The target was the bacillithiol system protein YtxJ from Bacillaceae.

Target sequence: MKKIDTVQEFEQLSETNPRFFFMKHSLTCPVSSNAFTEYQAFLNKHEEEDGYYLAVQESRELSQHIAEKYGIRHESPQAFLFIEGKPGWTASHWKITESELDKL

Starting minibinder sequence: NHLSEEELQELLIQDQEEDLESALIAFEEAKNDPEERERYKKMIRWMSKSYVKRFYKKFGFLSPAFLRMIAKYYNLIQ

Predicted starting complex, target first:
């Protein structure tokens, strides 16, 4: 999966990729570490899916931008499926599992 | 990078508090679902234990500001 650091990078991704997964990952949170492991396992199993993430501690401006643009309260960990530049699915905390991602 | 040890402690506390606050809001939103509330209680306790270990490993002690943060979230989920 690929790390996204800036608002500009995210907006270009959103404008050019019609379907992608995105995760807000907190580097200091054990819940986020578990979710990140689940997310990586999903992407490893589904190489056709495009997966991205930010690290909240390193990209707070981008994290805030996503919450403000789409009106989705910030959580971490928090995962999204973006379809045509809009979040079609979102989940947070223990709900981010390989099994849930497989349904999408 | 010119951050003092005290500034690094404050940044870690801020990071961990942000995550705990998000979890607390979800706990409060689950007020009509006892099973989900119990899961959020367990999650917040687990986060808190992990944060105690991380803070101590990094700094060698638990600062009063850190302990106040941990106590705050423990009390709010009672």
């Amino acid at each position: 999966m690929k790390k996204i650091d800036t608002v500009q990078e995210f907006e270009q991704l959103s404008e050019t990729n019609p379907r992608f997964f995105f995760m807000k990952h907190s580097l200091t949170c054990p819940v986020s570490s578990n979710a990140f492991t689940e997310y990586q396992a999903f992407l490893n199993k589904h190489e056709e899916e495009d997966g991205y993430y930010l690290a909240v501690q390193e990209s707070r401006e981008l994290s805030q931008h996503i919450a403000e643009k789409y009106g989705i309260r910030h959580e971490s960990p928090q995962a999204f499926l973006f379809i045509e530049g809009k979040p079609g699915w979102t989940a947070s905390h223990w709900k981010i599992t390989e099994s849930e991602l497989d349904k999408l | 990078n010119h951050l003092s040890e005290e500034e690094l402690q404050e940044l870690l506390i801020q990071d961990q508090e942000e995550d705990l606050e998000s979890a607390l809001i979800a706990f409060e939103e689950a007020k009509n679902d006892p099973e989900e509330r119990e899961r959020y209680k367990k999650m917040i306790r687990w986060m808190s234990k992990s944060y105690v270990k991380r803070f101590y490993k990094k700094f060698g002690f638990l600062s009063p500001a850190f302990l106040r943060m941990i106590a705050k979230y423990y009390n709010l989920i009672q």

All structures and binding effects described here were computed and would need experiments to confirm them.

The first variant combined A26→I, E29→L and Y51→R in the binder. Originally, A26 grazed target H93, E29 formed a salt bridge with target R73, and Y51 lay against target C29 and P30. The variant ranked far worse than its parent, the starting design, and had no reliably predicted pose. Losing the salt bridge or putting charge against a nonpolar patch may have contributed.

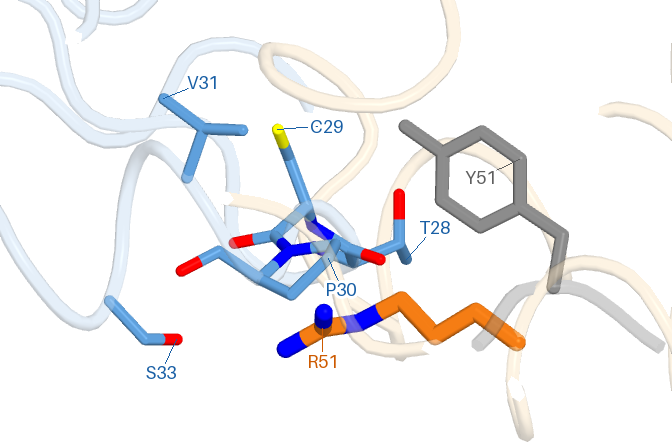
Y51→R overlaid on the parent's pose near target C29 and P30, with the old side chain gray, the new one orange and target residues blue. Dashes in these pictures mark polar contacts in a single prediction; only those that persist from model to model count as bonds in the text.

E6→K, S22→D and S50→H were tried together. E6 had no persistent contact, S22 skimmed target R73 to S76 and H93, and S50 rested on target P30. Computed binding was essentially unchanged. H50 stayed on the proline, while D22 hydrogen-bonded to target H93 and the S76 backbone. Repulsion from target E75 and the loss of binder D19's bond to target S76 may have offset these gains.

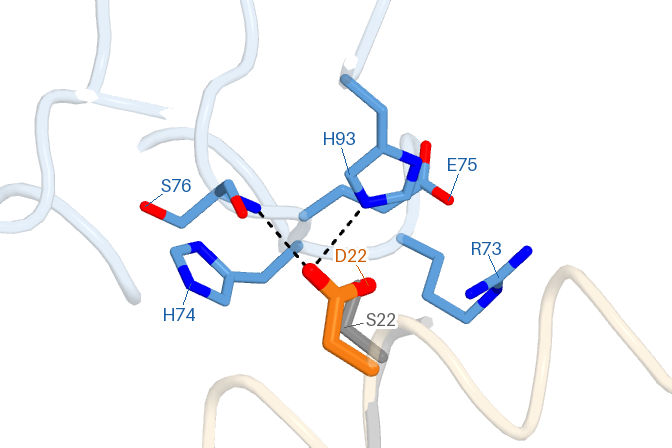
S22→D beside target E75, S76 and H93.

Y40→W replaced a tyrosine that hydrogen-bonded to target H93 and packed against both H93 and W94. This single replacement underperformed severely in silico, leaving no dependable pose. Tryptophan is bulkier and lacks the hydroxyl, so the site probably depended on tyrosine's fit, its hydrogen bond or both.

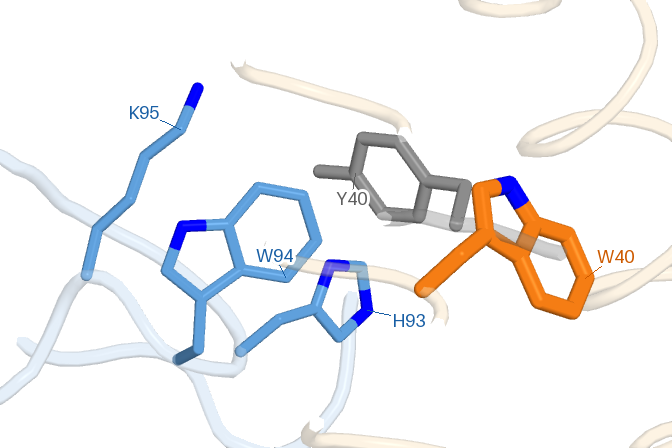
Y40→W overlaid on the parent's pose near target H93, W94 and K95.

D19→I, M47→D and R54→E removed an aspartate bonded to target S26 and S76, a methionine on target V31 and an arginine on target T28. Computed binding went down sharply, and the binder could not be placed reliably. Nonpolar isoleucine among serines and charged aspartate against valine were both plausible mismatches.

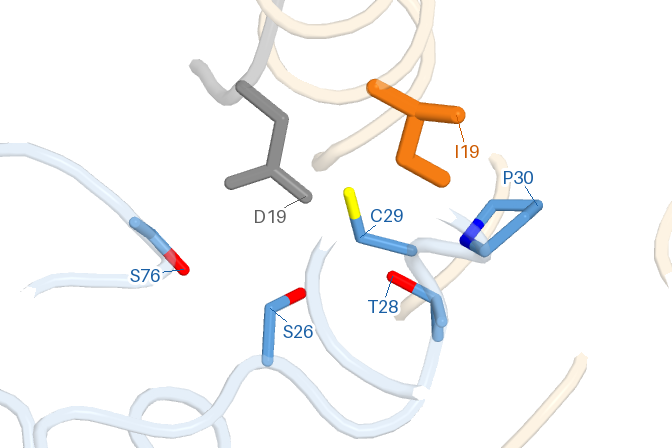
D19→I near target S26, T28, C29 and S76.

S22→E lengthened the serine that lightly touched the target's R73 to S76 loop and H93. The variant ranked level with the parent. E22 packed against target E75 and bonded to the S76 backbone, but these contacts brought no evident advantage.

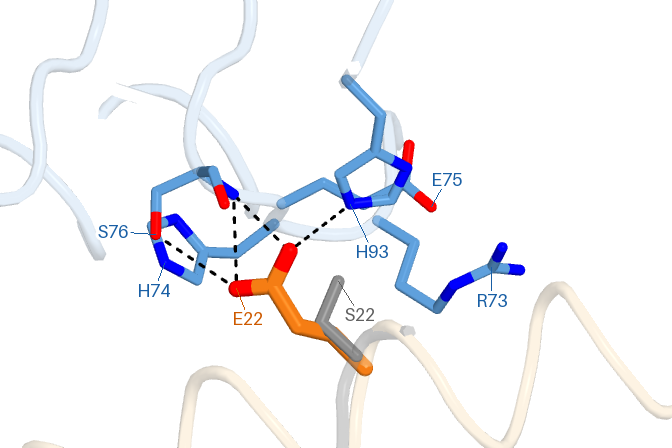
S22→E alongside target R73 to S76 and H93.

Y40→I, Y51→F and R54→Y altered the binder's contacts with target H93 and W94, C29 and P30, and T28, respectively. The combination ranked far worse and yielded no convincing complex. Loss of Y40 was a likely cause given its earlier sensitivity, although the other replacements could have contributed.

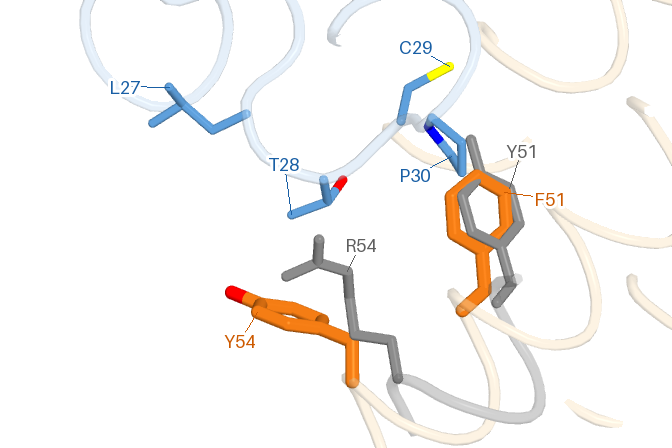
Y51→F and R54→Y near target L27 to P30.

Another variant carried D19→N, E29→K and R39→L. In the parent, D19 bonded to target S26 and S76, E29 paired with target R73, and R39 leaned on target W94. It underperformed greatly in silico, with no trustworthy pose. A lysine facing target R73 could have turned attraction into repulsion, but that effect was not isolated.

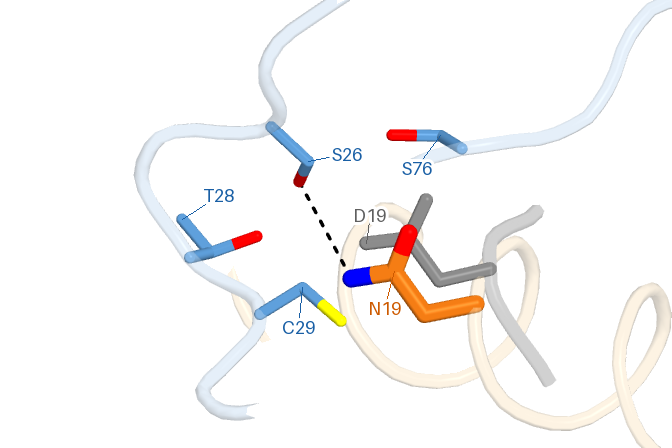
D19→N near target S26, T28, C29 and S76.

Q16→Y, I25→N and W46→Y changed a glutamine that grazed target T28, an isoleucine on target R73 and a tryptophan covering target P30 and V31. Computed binding went up, and this variant became the parent. Y16 packed against target T28, while N25 and Y46 kept their predecessors' partners. Binder D15 also reached target T28, and binder D19 exchanged its bond to target S76 for bonds to T28 and the C29 backbone. A closer fit around that target loop may explain the gain, though no single replacement could be credited.

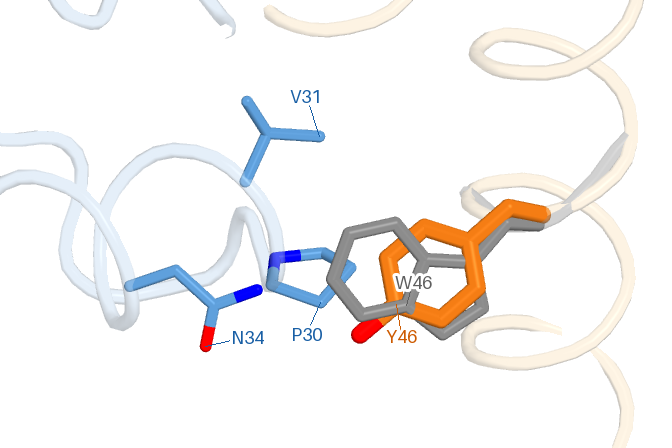
W46→Y beside target P30, V31 and N34.

E29→V, M43→F and S50→K came next. E29 was salt-bridged to target R73, M43 touched target V31 and H93, and S50 met target P30. The variant ranked worse than the new parent. K50 kept its contact and F43 additionally reached target C29 and W94, but V29 had no stable partner, and binder Y46 and M47 lost target V31. The missing salt bridge or crowding by the new ring may have outweighed the added packing.

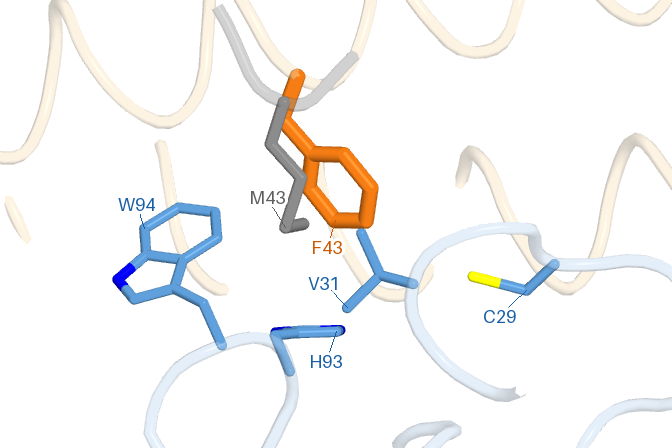
M43→F among target C29, V31, H93 and W94.

E18→D, Y40→F and M47→F affected a salt bridge to target R60, the tyrosine on target H93 and W94, and packing on target P30 and V31. Computed binding fell steeply, and no reliable pose emerged. Removal of the Y40 hydroxyl was one possible reason, alongside the shorter acid at position 18 and the rigid ring at 47.

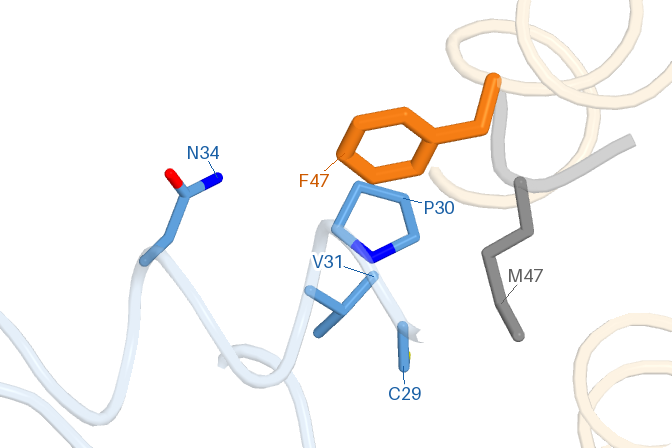
M47→F overlaid on the parent's pose near target P30, V31 and N34.

Y51→F was then tried alone, at a tyrosine resting on target P30. It performed about as well as the parent in silico. F51 preserved that packing, although binder N25 lost contact with target R73. The hydroxyl at position 51 therefore appeared dispensable.

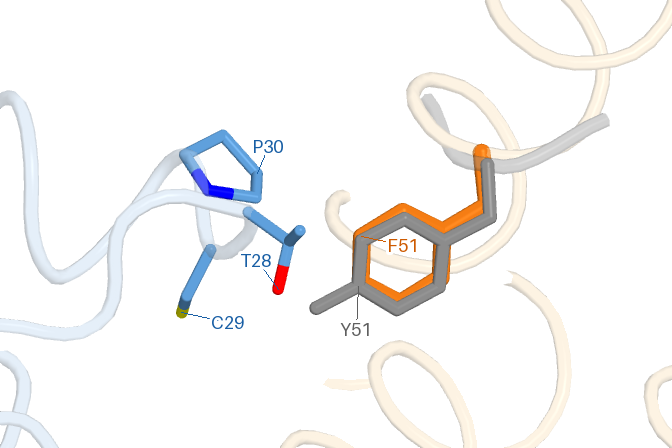
Y51→F beside target T28, C29 and P30.

S22→D returned on its own. In this parent, S22 already packed against target E75 and hydrogen-bonded to target H93 and the S76 backbone. The variant ranked better and was carried forward. D22 retained those contacts despite the nearby negative charge of target E75. Elsewhere, binder Y46 gained a bond to target N34, binder E29 no longer sat close to target E75, and binder N25 lost target R73. A carboxylate may have accepted the hydrogen bonds better than serine, but its earlier neutral showing suggested that any benefit depended on the surrounding sequence.

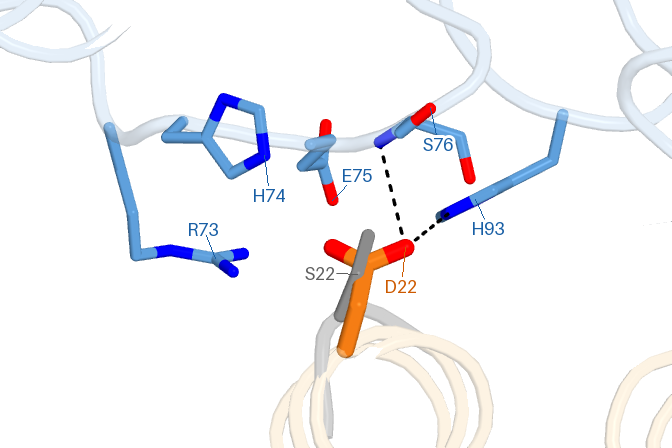
S22→D with target R73 to S76 and H93.

L12→S, D15→S and Y16→A shortened side chains around target T28, which L12 grazed and D15 and Y16 packed against. D15 also formed a salt bridge with target R60. Computed binding went far down. S15 hydrogen-bonded to target T28 and Q57, but the salt bridge and the tyrosine packing were gone, and binder D19 and R54 lost their bonds to the target backbone. The smaller residues probably supported this loop poorly.

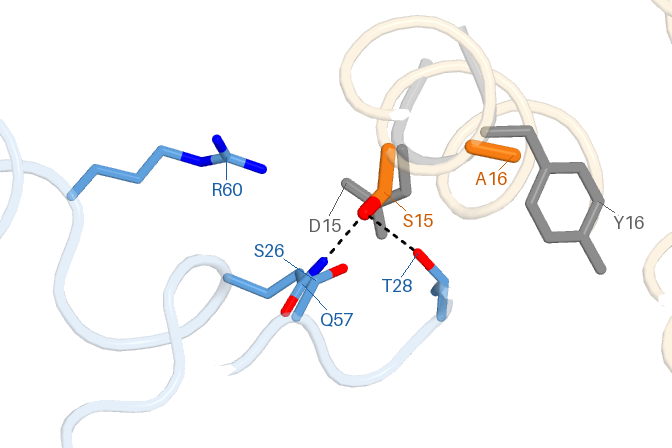
D15→S and Y16→A near target T28, Q57 and R60.

D15→E, E29→D and E36→R changed the acids paired with target R60, R73 and K95, respectively; E36 also touched target W94. The result ranked far below the parent and lacked a credible pose. Arginine could have repelled target K95, while altered side-chain lengths may have strained the other pairs.

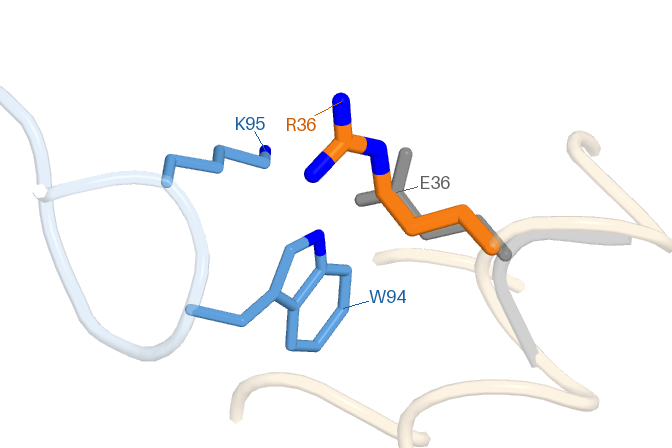
E36→R overlaid on the parent's pose near target W94 and K95.

D19→N, A26→G and R54→K were combined. D19 bonded to target S26, T28 and the C29 backbone, A26 brushed target E75 and H93, and R54 bonded to the target T28 backbone. Computed binding held steady. N19 kept a similar network, G26 had no lasting contact, and K54 only skimmed target T28, whose backbone now bonded to binder N19 and Y51. Hydrogen bonding thus seemed more important than charge at position 19 in this parent.

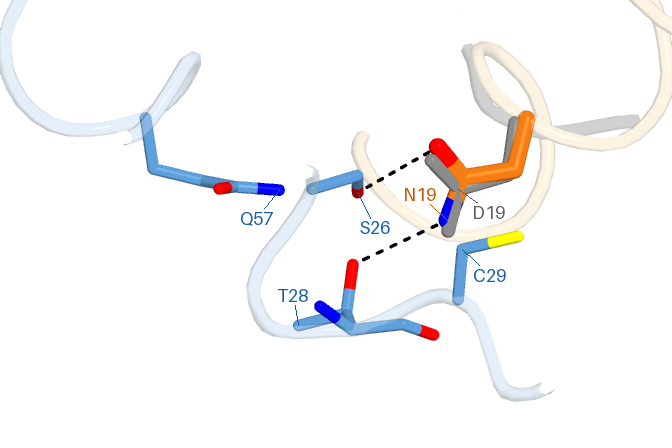
D19→N among target S26, T28, C29 and Q57.

Y16→L, D22→A and Y46→R replaced the ring on target T28, the acid bonded to target S76 and H93, and the ring contacting target P30, V31 and N34. In silico, the variant underperformed by a wide margin, and its placement was uncertain. Lost aromatic packing and lost hydrogen bonds were both reasonable explanations.

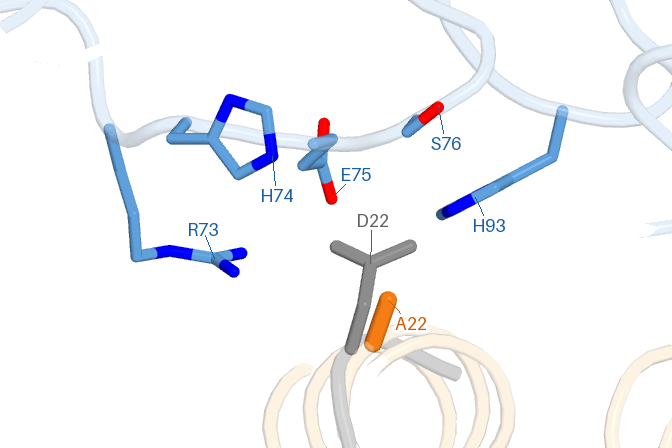
D22→A overlaid on the parent's pose near target E75, S76 and H93.

E6→K reversed the charge of a residue with no stable target contact. The ranking hardly moved. K6 also made no lasting contact, which probably explained the indifference.

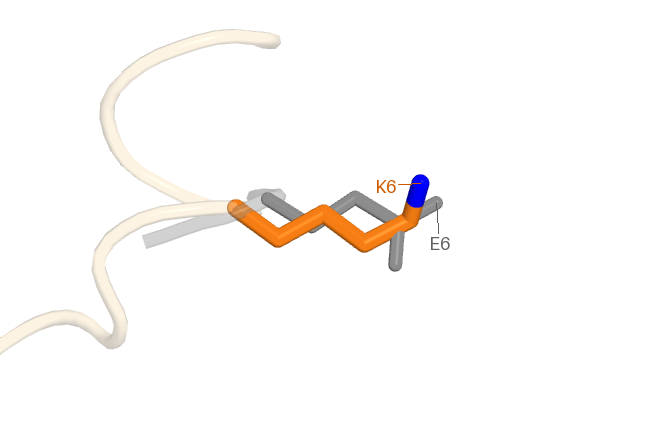
E6→K, with no target residue near enough to draw.

D15→N, A26→G and S50→H were applied together. D15 touched target T28 and paired with R60, A26 lightly met target E75 and H93, and S50 sat on target P30. The variant outperformed the parent in silico and took its place. N15 kept the packing and hydrogen-bonded to target R60, H50 remained on target P30, and G26 had no persistent partner. Binder R54 lost its bond to the target T28 backbone. These contacts did not readily explain the gain, and none of the replacements was tried alone.

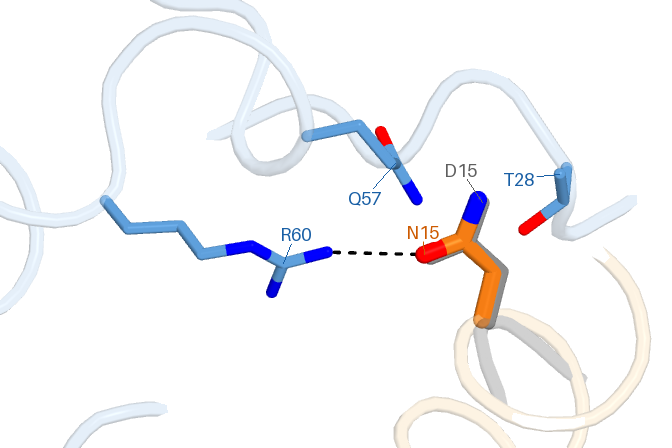
D15→N near target T28, Q57 and R60.

E5→L, R37→E and K49→R changed residues that had no consistent contact with the target. Computed binding stayed about the same, and the parent was retained. The new side chains likewise found no partners, consistent with peripheral roles, although binder Y51 gained packing on target C29.

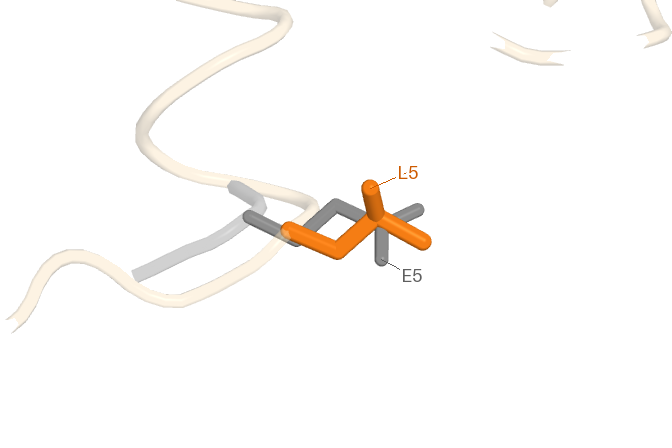
E5→L, with no target residue close enough to show.

The best design overall carried D15→N, Q16→Y, S22→D, I25→N, A26→G, W46→Y and S50→H. It ranked far better than the starting design, and its interface was predicted with confidence.

Final sequence: NHLSEEELQELLIQNYEEDLEDALNGFEEAKNDPEERERYKKMIRYMSKHYVKRFYKKFGFLSPAFLRMIAKYYNLIQ

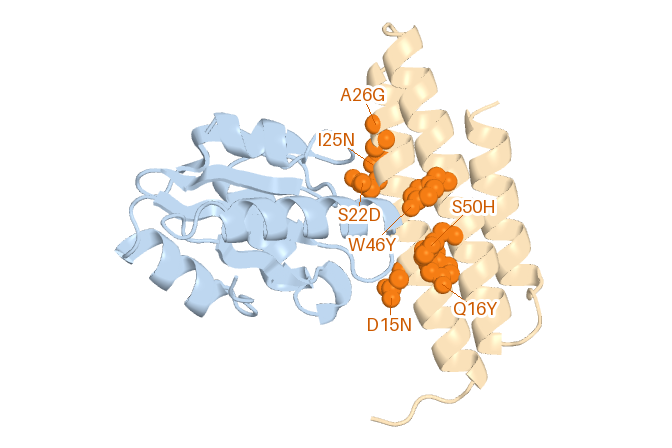
The final complex, with the target pale blue, the binder pale orange and side chains that differ from the start as orange spheres.

On the binder's first helix, the predictions favored close packing and hydrogen bonding around the target's loops. This meant tyrosine at 16 against target T28, aspartate or asparagine at 19 for the target's S26 to C29 loop, and aspartate at 22 for target H93 and the S76 backbone. Target R60 was met by asparagine or aspartate at binder position 15 and glutamate at 18, and target R73 by glutamate at 29.

On the second helix, the clearest predicted preference was tyrosine at 40, against target H93 and W94; every variant lacking it ranked far worse. The best design also kept E36 opposite target K95, R39 on target W94, and M43, Y46 and M47 over the nonpolar patch at target P30 and V31. At the edge of that patch, binder position 50 accommodated serine or histidine, and 51 tyrosine or phenylalanine. Mostly through combined replacements, the predictions argued against positive charges facing target R73 or K95, new charges on the nonpolar patch, and smaller side chains around target T28.